# Nanobody mutations against a bacterial DUF1330 domain-containing protein

Target sequence: MKSYVLGLLYMDNWDWYEKYYPATAKLIDEHGGKYLASGVKPDMKEGNEQPSAYVLLEFPDLASAQNWYQDPKYQSLKDLRMTGGRSEIYIIPGGV

Starting nanobody, numbered sequentially along the chain: EVQLVESGGGLVQAGGSLRLSCVASGIPIEKNYIAWYRQPPGNERDWVATIIDDSTRYADSVKGRFTVSRDNAKNTLYLQMNSLEPEDTATYYCWDNSNRIWGQGTLVTVSS

Predicted structure:
Amino acid sequence: MKSYVLGLLYMDNWDWYEKYYPATAKLIDEHGGKYLASGVKPDMKEGNEQPSAYVLLEFPDLASAQNWYQDPKYQSLKDLRMTGGRSEIYIIPGGV
Amino acid sequence: EVQLVESGGGLVQAGGSLRLSCVASGIPIEKNYIAWYRQPPGNERDWVATIIDDSTRYADSVKGRFTVSRDNAKNTLYLQMNSLEPEDTATYYCWDNSNRIWGQGTLVTVSS
Repeated sequence: MKSYVLGLLYMDNWDWYEKYYPATAKLIDEHGGKYLASGVKPDMKEGNEQPSAYVLLEFPDLASAQNWYQDPKYQSLKDLRMTGGRSEIYIIPGGV
Repeated sequence: EVQLVESGGGLVQAGGSLRLSCVASGIPIEKNYIAWYRQPPGNERDWVATIIDDSTRYADSVKGRFTVSRDNAKNTLYLQMNSLEPEDTATYYCWDNSNRIWGQGTLVTVSS
């Protein structure tokens, strides 16, 4: 059963991005994940706080998504991302 | 289908200038993470410049000489390269991080 990660980013700066993205993409791949969608300023249809950016990841199961987020290698990358602003990160179990 | 097509490369004398273009199709480039990379002969691809939303960033080796910009109406990313040096010789690639696609590249050769 696939699992998903939704990230909504509210950024003041992007100084962290070039160090963050290649290492994070590699780590996601090592945990069997892949990018489904990402970009800037998603078209907000409802709500009142515009995200700066978004990411949607897919993992083969919930355990893989959890293992990725808890990976010691990810903790410093997470800290780096947080220097740019705040994020809302959700791990979503698949299946309806 | 998302595609990136670079152009504007060529042979130029040291101290000269070139402007590279990257025409995107299939998605608006202002909604994506778009960057320039370059691959010198026999070397790995190196980051050059990025535009995310309205924020621009540059590698130290090109700062002050290169300018990245975007024309949303033409769905085109530009790299203006001034004061070119032989060390700038490389194949230049446009990279769309959102779709994880490279362009085919455009060769820039800077002769002394």

All structures and outcomes here come from computational prediction, and none is measured in an assay.

## Step 1

Problem: What does Trp95Met do in the nanobody's CDR3?

Solution: Predicted affinity is higher, so Met95 enters the parent sequence. Trp95 only grazes target Tyr21, and methionine makes no lasting contact. The effect may be indirect: binder Asn97 now hydrogen-bonds to Tyr21 through backbone rather than side chain.

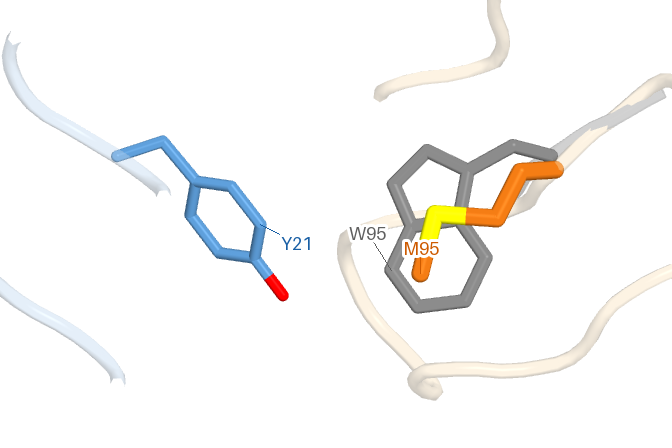
Trp95Met near target Tyr21, with the old side chain gray, the new one orange and target residues blue. In every panel, a dashed line is a polar contact in that particular model; a bond that most other predictions lack is treated as absent in the text.

## Step 2

Problem: How does Asn97Thr/Ser98Asn in CDR3 fare?

Solution: Predicted affinity is much lower. Thr97 still touches target Tyr21 but loses asparagine's hydrogen bonds to it and to target Tyr17. An extra bond from Asn98 to target Ser38 apparently cannot compensate.

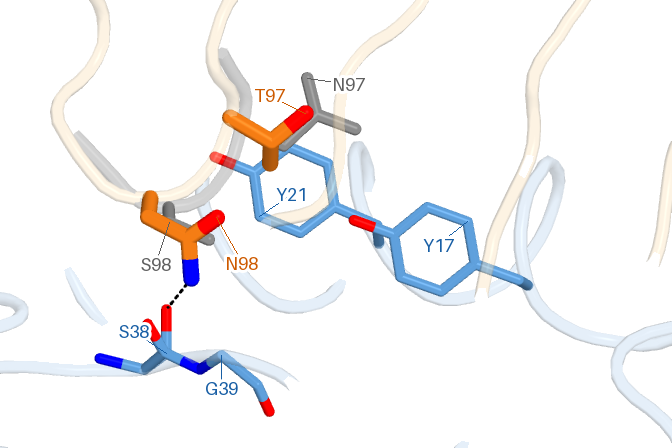
Asn97Thr/Ser98Asn with target Tyr17, Tyr21 and Ser38.

## Step 3

Problem: What follows from Ile52Val/Asn97Phe, in CDR2 and CDR3?

Solution: The pair gives much lower predicted affinity. Val52 keeps target Trp14 but loses target Tyr17, while Phe97 replaces a hydrogen bond to Tyr17 with packing. Binder Tyr33 also leaves target Gly39 and Val40.

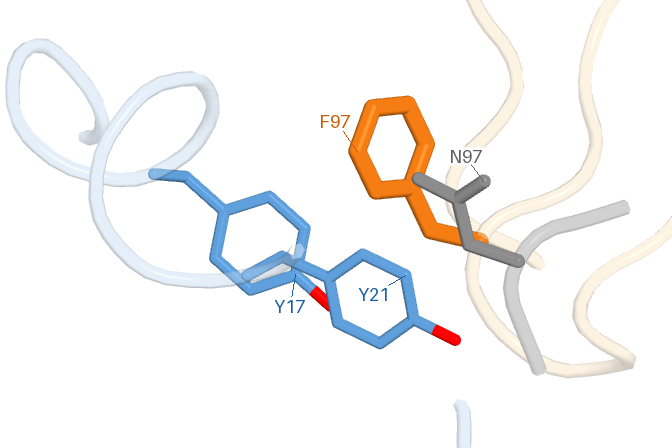
Asn97Phe with target Tyr17 and Tyr21.

## Step 4

Problem: What happens with Ile52Tyr?

Solution: Predicted affinity is far lower. Isoleucine lies against target Trp14 and Tyr17, tyrosine against Trp14 only. Binder Tyr33 loses target Trp14, Gly39 and Val40, suggesting that the new ring crowds it.

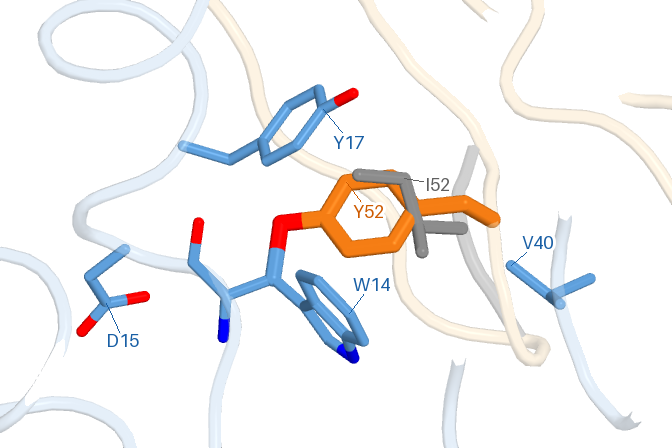
Ile52Tyr with target Trp14, Tyr17 and Val40.

## Step 5

Problem: What is the effect of Tyr33Phe/Asn97Leu, in CDR1 and CDR3?

Solution: Predicted affinity is about unchanged, and the parent sequence stays. Phe33 keeps tyrosine's contacts and adds target Ala53. Leu97 loses the hydrogen bond to target Tyr17 but keeps its packing and backbone bond with target Tyr21. Neither polar group seems essential in this combination.

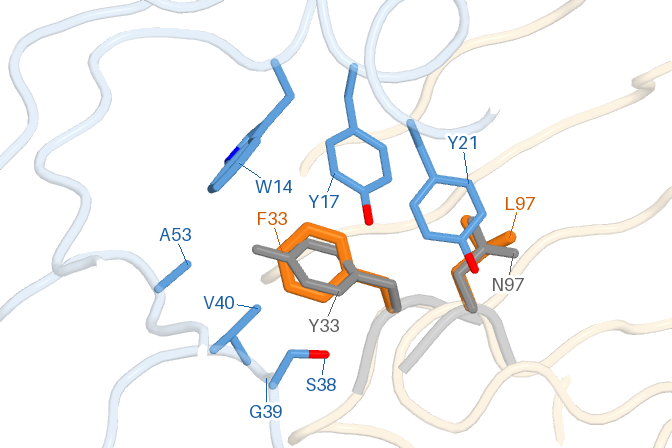
Tyr33Phe/Asn97Leu with target Trp14, Tyr17, Tyr21 and Val40.

## Step 6

Problem: What does Lys31Arg do in CDR1?

Solution: It leaves predicted affinity much the same. Both long, positive residues hydrogen-bond to the backbone of target Lys41 and pair backbone to backbone with target Val40.

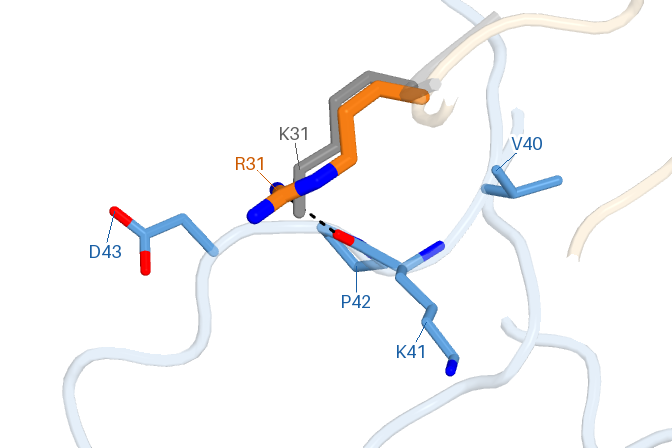
Lys31Arg with target Val40 and Lys41.

## Step 7

Problem: How does Tyr33Met/Thr50Tyr, in CDR1 and CDR2, compare?

Solution: Predicted affinity is lower. Met33 loses target Gly39. Tyr50 gives up threonine's hydrogen bond to target Glu18, instead packing against target Trp14 and Tyr17 and bonding to the Trp14 backbone. Either mutation could be responsible.

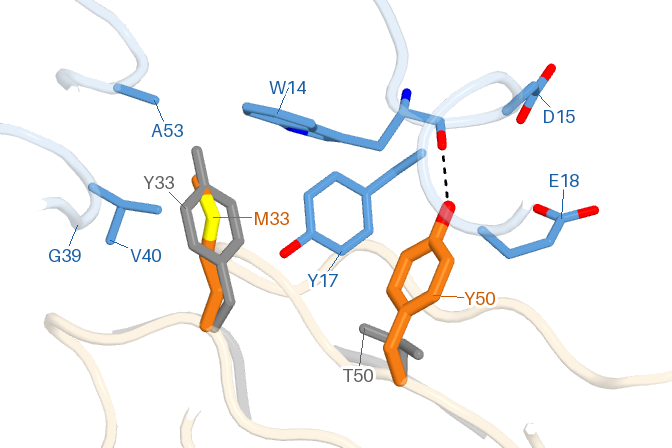
Tyr33Met/Thr50Tyr with target Trp14, Tyr17, Glu18 and Gly39.

## Step 8

Problem: What comes of Met95Trp/Asn97Met?

Solution: The result is lower predicted affinity. Trp95 reverses step 1 and makes no stable contact. Met97 touches target Tyr21 but loses the hydrogen bonds to it and to target Tyr17, so both mutations may contribute.

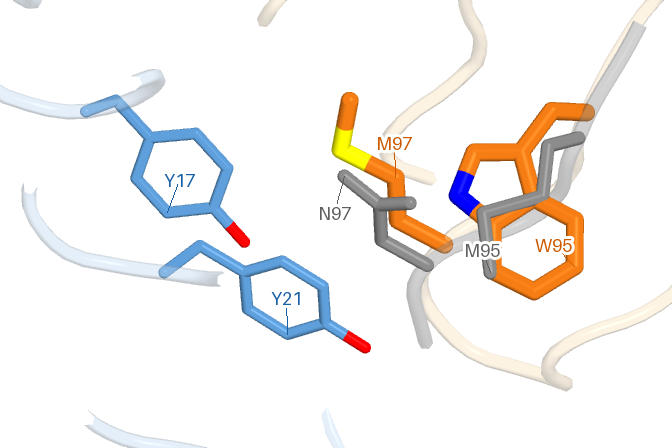
Met95Trp/Asn97Met with target Tyr17 and Tyr21.

## Step 9

Problem: What does Ile52Leu change?

Solution: Predicted affinity is lower, although leucine also touches target Trp14 and Tyr17. The contacts do not explain this; isoleucine's branching may simply fit better.

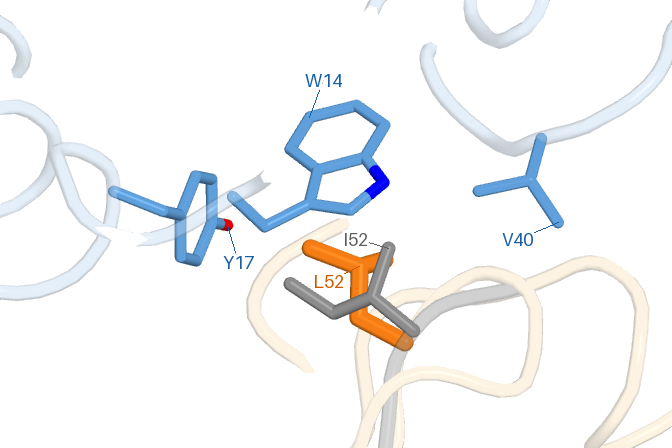
Ile52Leu with target Trp14 and Tyr17.

## Step 10

Problem: How does Tyr33Trp/Asn97Ser fare?

Solution: Predicted affinity ends up much lower. Ser97 keeps asparagine's contacts, and Trp33 adds target Ala53 and Val55 to tyrosine's. The larger ring might fit awkwardly, but the contacts reveal no cause.

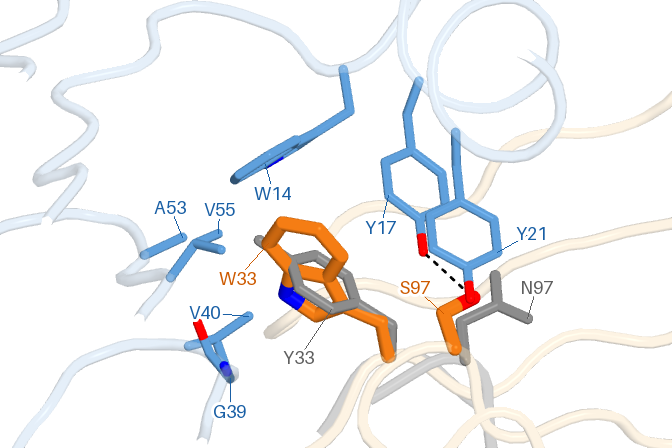
Tyr33Trp/Asn97Ser with target Tyr17, Tyr21, Ala53 and Val55.

## Step 11

Problem: What happens with Tyr33Glu?

Solution: This mutation gives lower predicted affinity. Glutamate hydrogen-bonds to target Tyr17 but loses target Trp14, Gly39 and Val40. A charge probably suits this largely nonpolar patch poorly.

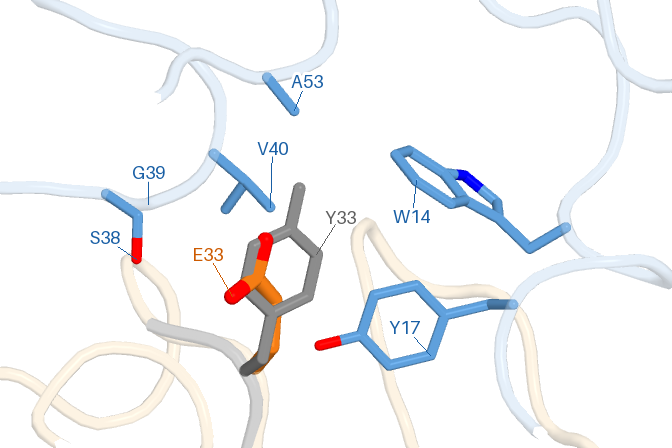
Tyr33Glu with target Trp14, Tyr17, Gly39 and Val40.

## Step 12

Problem: What follows from Asn32Val/Ile52Met, in CDR1 and CDR2?

Solution: Predicted affinity is lower. Residue 32 only brushes the target in either form, while Met52 trades target Tyr17 for Val40. That trade is a plausible cause, though it is not isolated.

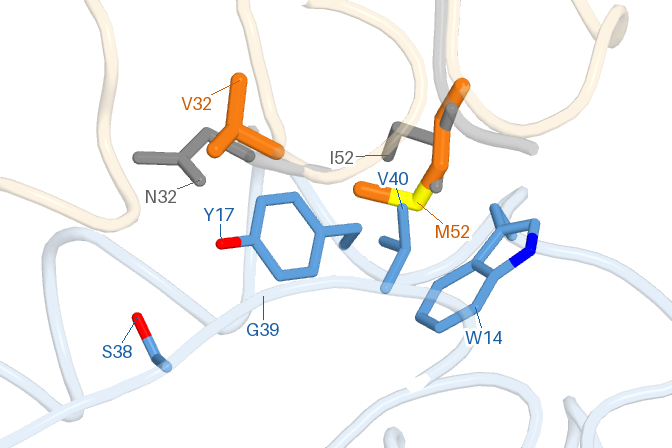
Asn32Val/Ile52Met with target Trp14, Tyr17 and Val40.

## Step 13

Problem: What does Ser55Arg/Arg57Glu do in CDR2?

Solution: Predicted affinity is far lower. Arg57 forms salt bridges with target Asp15 and Glu18, whereas Glu57 sets a negative charge beside Asp15. The likely repulsion seems to outweigh Arg55's new hydrogen bond to the backbone of target Asp12.

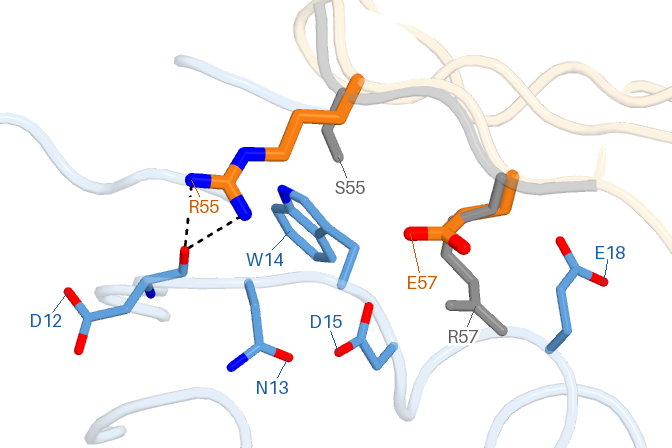
Ser55Arg/Arg57Glu with target Asp12, Asp15 and Glu18.

## Step 14

Problem: How does Arg57Asn compare?

Solution: Predicted affinity holds about level, and the parent sequence is retained. A hydrogen bond to target Asp15 replaces both salt bridges, so positive charge appears dispensable here.

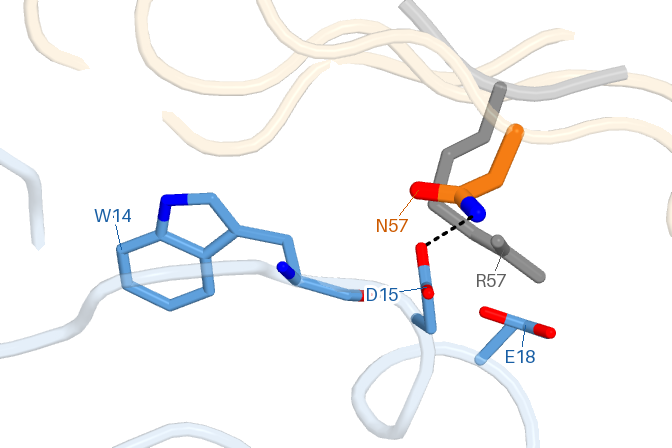
Arg57Asn with target Asp15 and Glu18.

## Step 15

Problem: What is the effect of Tyr33His/Arg57Met?

Solution: Together they give lower predicted affinity. His33 hydrogen-bonds to target Tyr17 but loses target Trp14 and Gly39. Met57 exchanges the salt bridges for packing against Trp14. Given steps 11 and 14, polarity at 33 is the likelier cause.

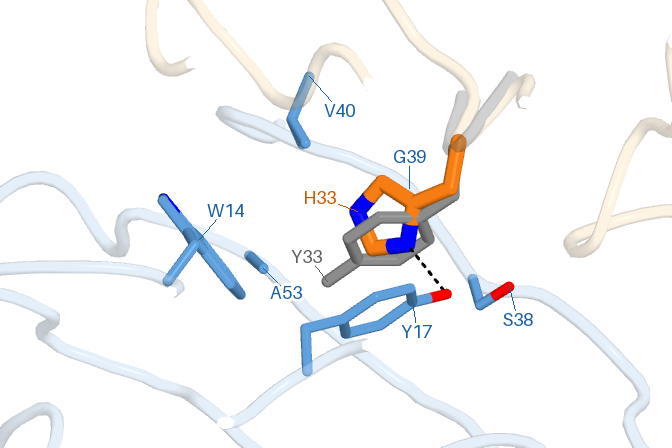
Tyr33His with target Trp14, Tyr17, Gly39 and Val40.

## Step 16

Problem: What does Ile52Val do alone?

Solution: Predicted affinity is lower. One carbon shorter, valine touches target Trp14 but no longer reaches target Tyr17. The larger drop in step 3 suggests that Asn97Phe adds a cost there.

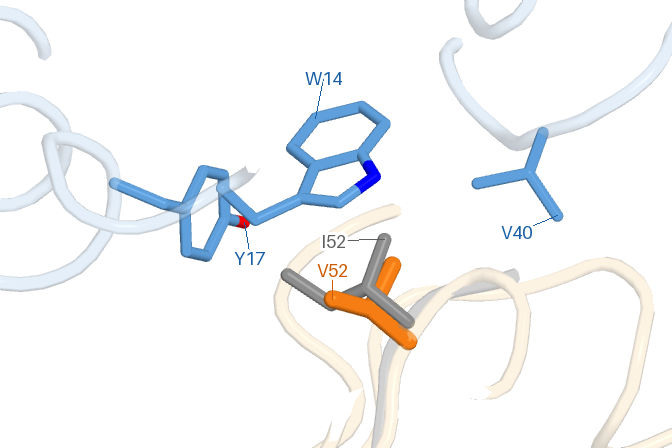
Ile52Val with target Trp14 and Tyr17.

## Step 17

Problem: What comes of Lys31Tyr/Tyr33Ile in CDR1?

Solution: Predicted affinity is higher, and both mutations join the parent sequence. Tyr31 keeps the backbone pairing with target Val40 and packs against target Lys41 instead of bonding to its backbone. Binder Glu30 gains a salt bridge to Lys41, perhaps helped by removal of the neighboring positive charge. Ile33 keeps target Tyr17 and Val40 while releasing Trp14 and Gly39. The two contributions cannot be separated.

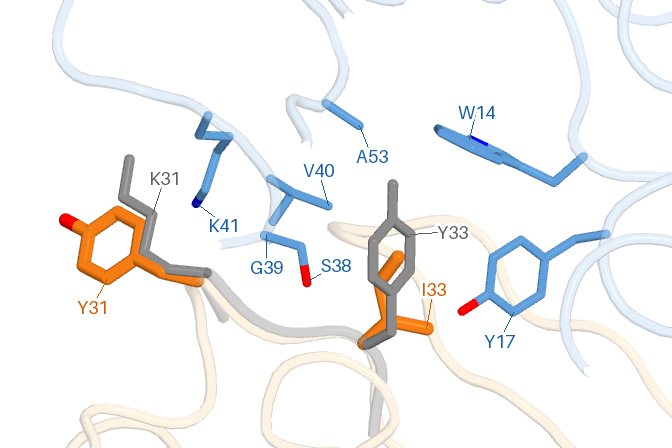
Lys31Tyr/Tyr33Ile with target Tyr17, Val40 and Lys41.

## Step 18

Problem: What does Pro28Asp do in CDR1?

Solution: Predicted affinity is essentially unchanged, so Pro28 stays. Neither residue makes lasting contact with the target.

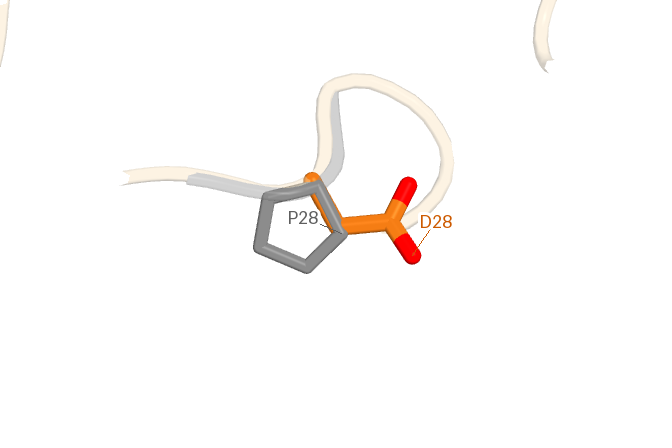
Pro28Asp, with no target residue close enough to draw.

## Step 19

Problem: How does Asn32His/Arg57Ile fare?

Solution: Predicted affinity is higher, and both mutations are kept. His32, like asparagine, only skims target Val40. Ile57 packs against target Trp14, giving up arginine's backbone hydrogen bonds and its salt bridge to target Asp15. Binder Thr50 shifts from bonding with target Glu18 to packing against target Tyr17. Better nonpolar packing may explain the gain, but neither mutation is tested alone.

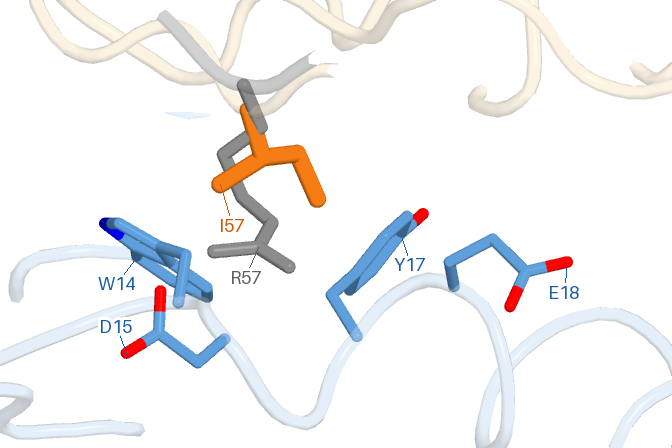
Arg57Ile with target Trp14, Asp15, Tyr17 and Glu18.

## What the predictions favor

The best design carries Lys31Tyr/Asn32His/Tyr33Ile/Arg57Ile/Trp95Met. Its predicted affinity is much higher than the starting nanobody's, and its interface is modelled with confidence.

Final sequence: EVQLVESGGGLVQAGGSLRLSCVASGIPIEYHIIAWYRQPPGNERDWVATIIDDSTIYADSVKGRFTVSRDNAKNTLYLQMNSLEPEDTATYYCMDNSNRIWGQGTLVTVSS

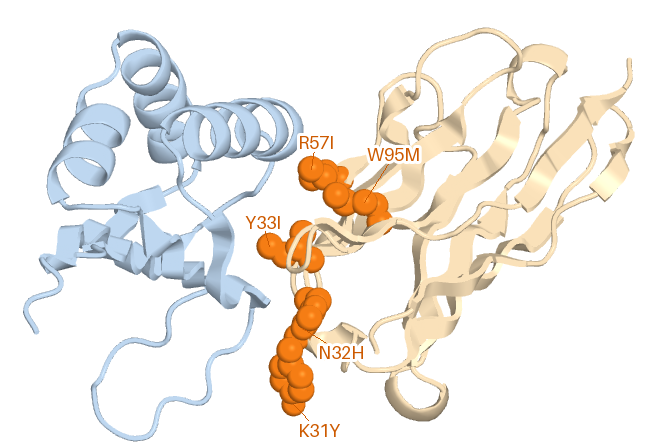
The final complex, with the target pale blue, the binder pale orange and side chains that differ from the start as orange spheres.

The predictions favor compact hydrophobic side chains against target Trp14, Tyr17 and Val40, supplied by binder Ile33, Ile52 and Ile57. Position 52 appears strictest: valine, leucine and tyrosine each give lower predicted affinity than isoleucine.

Polar contacts surround this patch. Binder Glu30 and Asp53 form salt bridges with target Lys41, against which binder Tyr31 packs while its backbone pairs with target Val40. In CDR3, Asn97 hydrogen-bonds to target Tyr17 and Tyr21, Ser98 bonds to target Ser38, and Arg100 engages target Asp29 and Tyr35. Behind these contacts, methionine is favored over tryptophan at binder position 95.

The predictions argue against a charge at binder position 33, a bulky ring at 52, an acid at 57 facing target Asp15, and changes at 97 that lose its backbone bond to target Tyr21.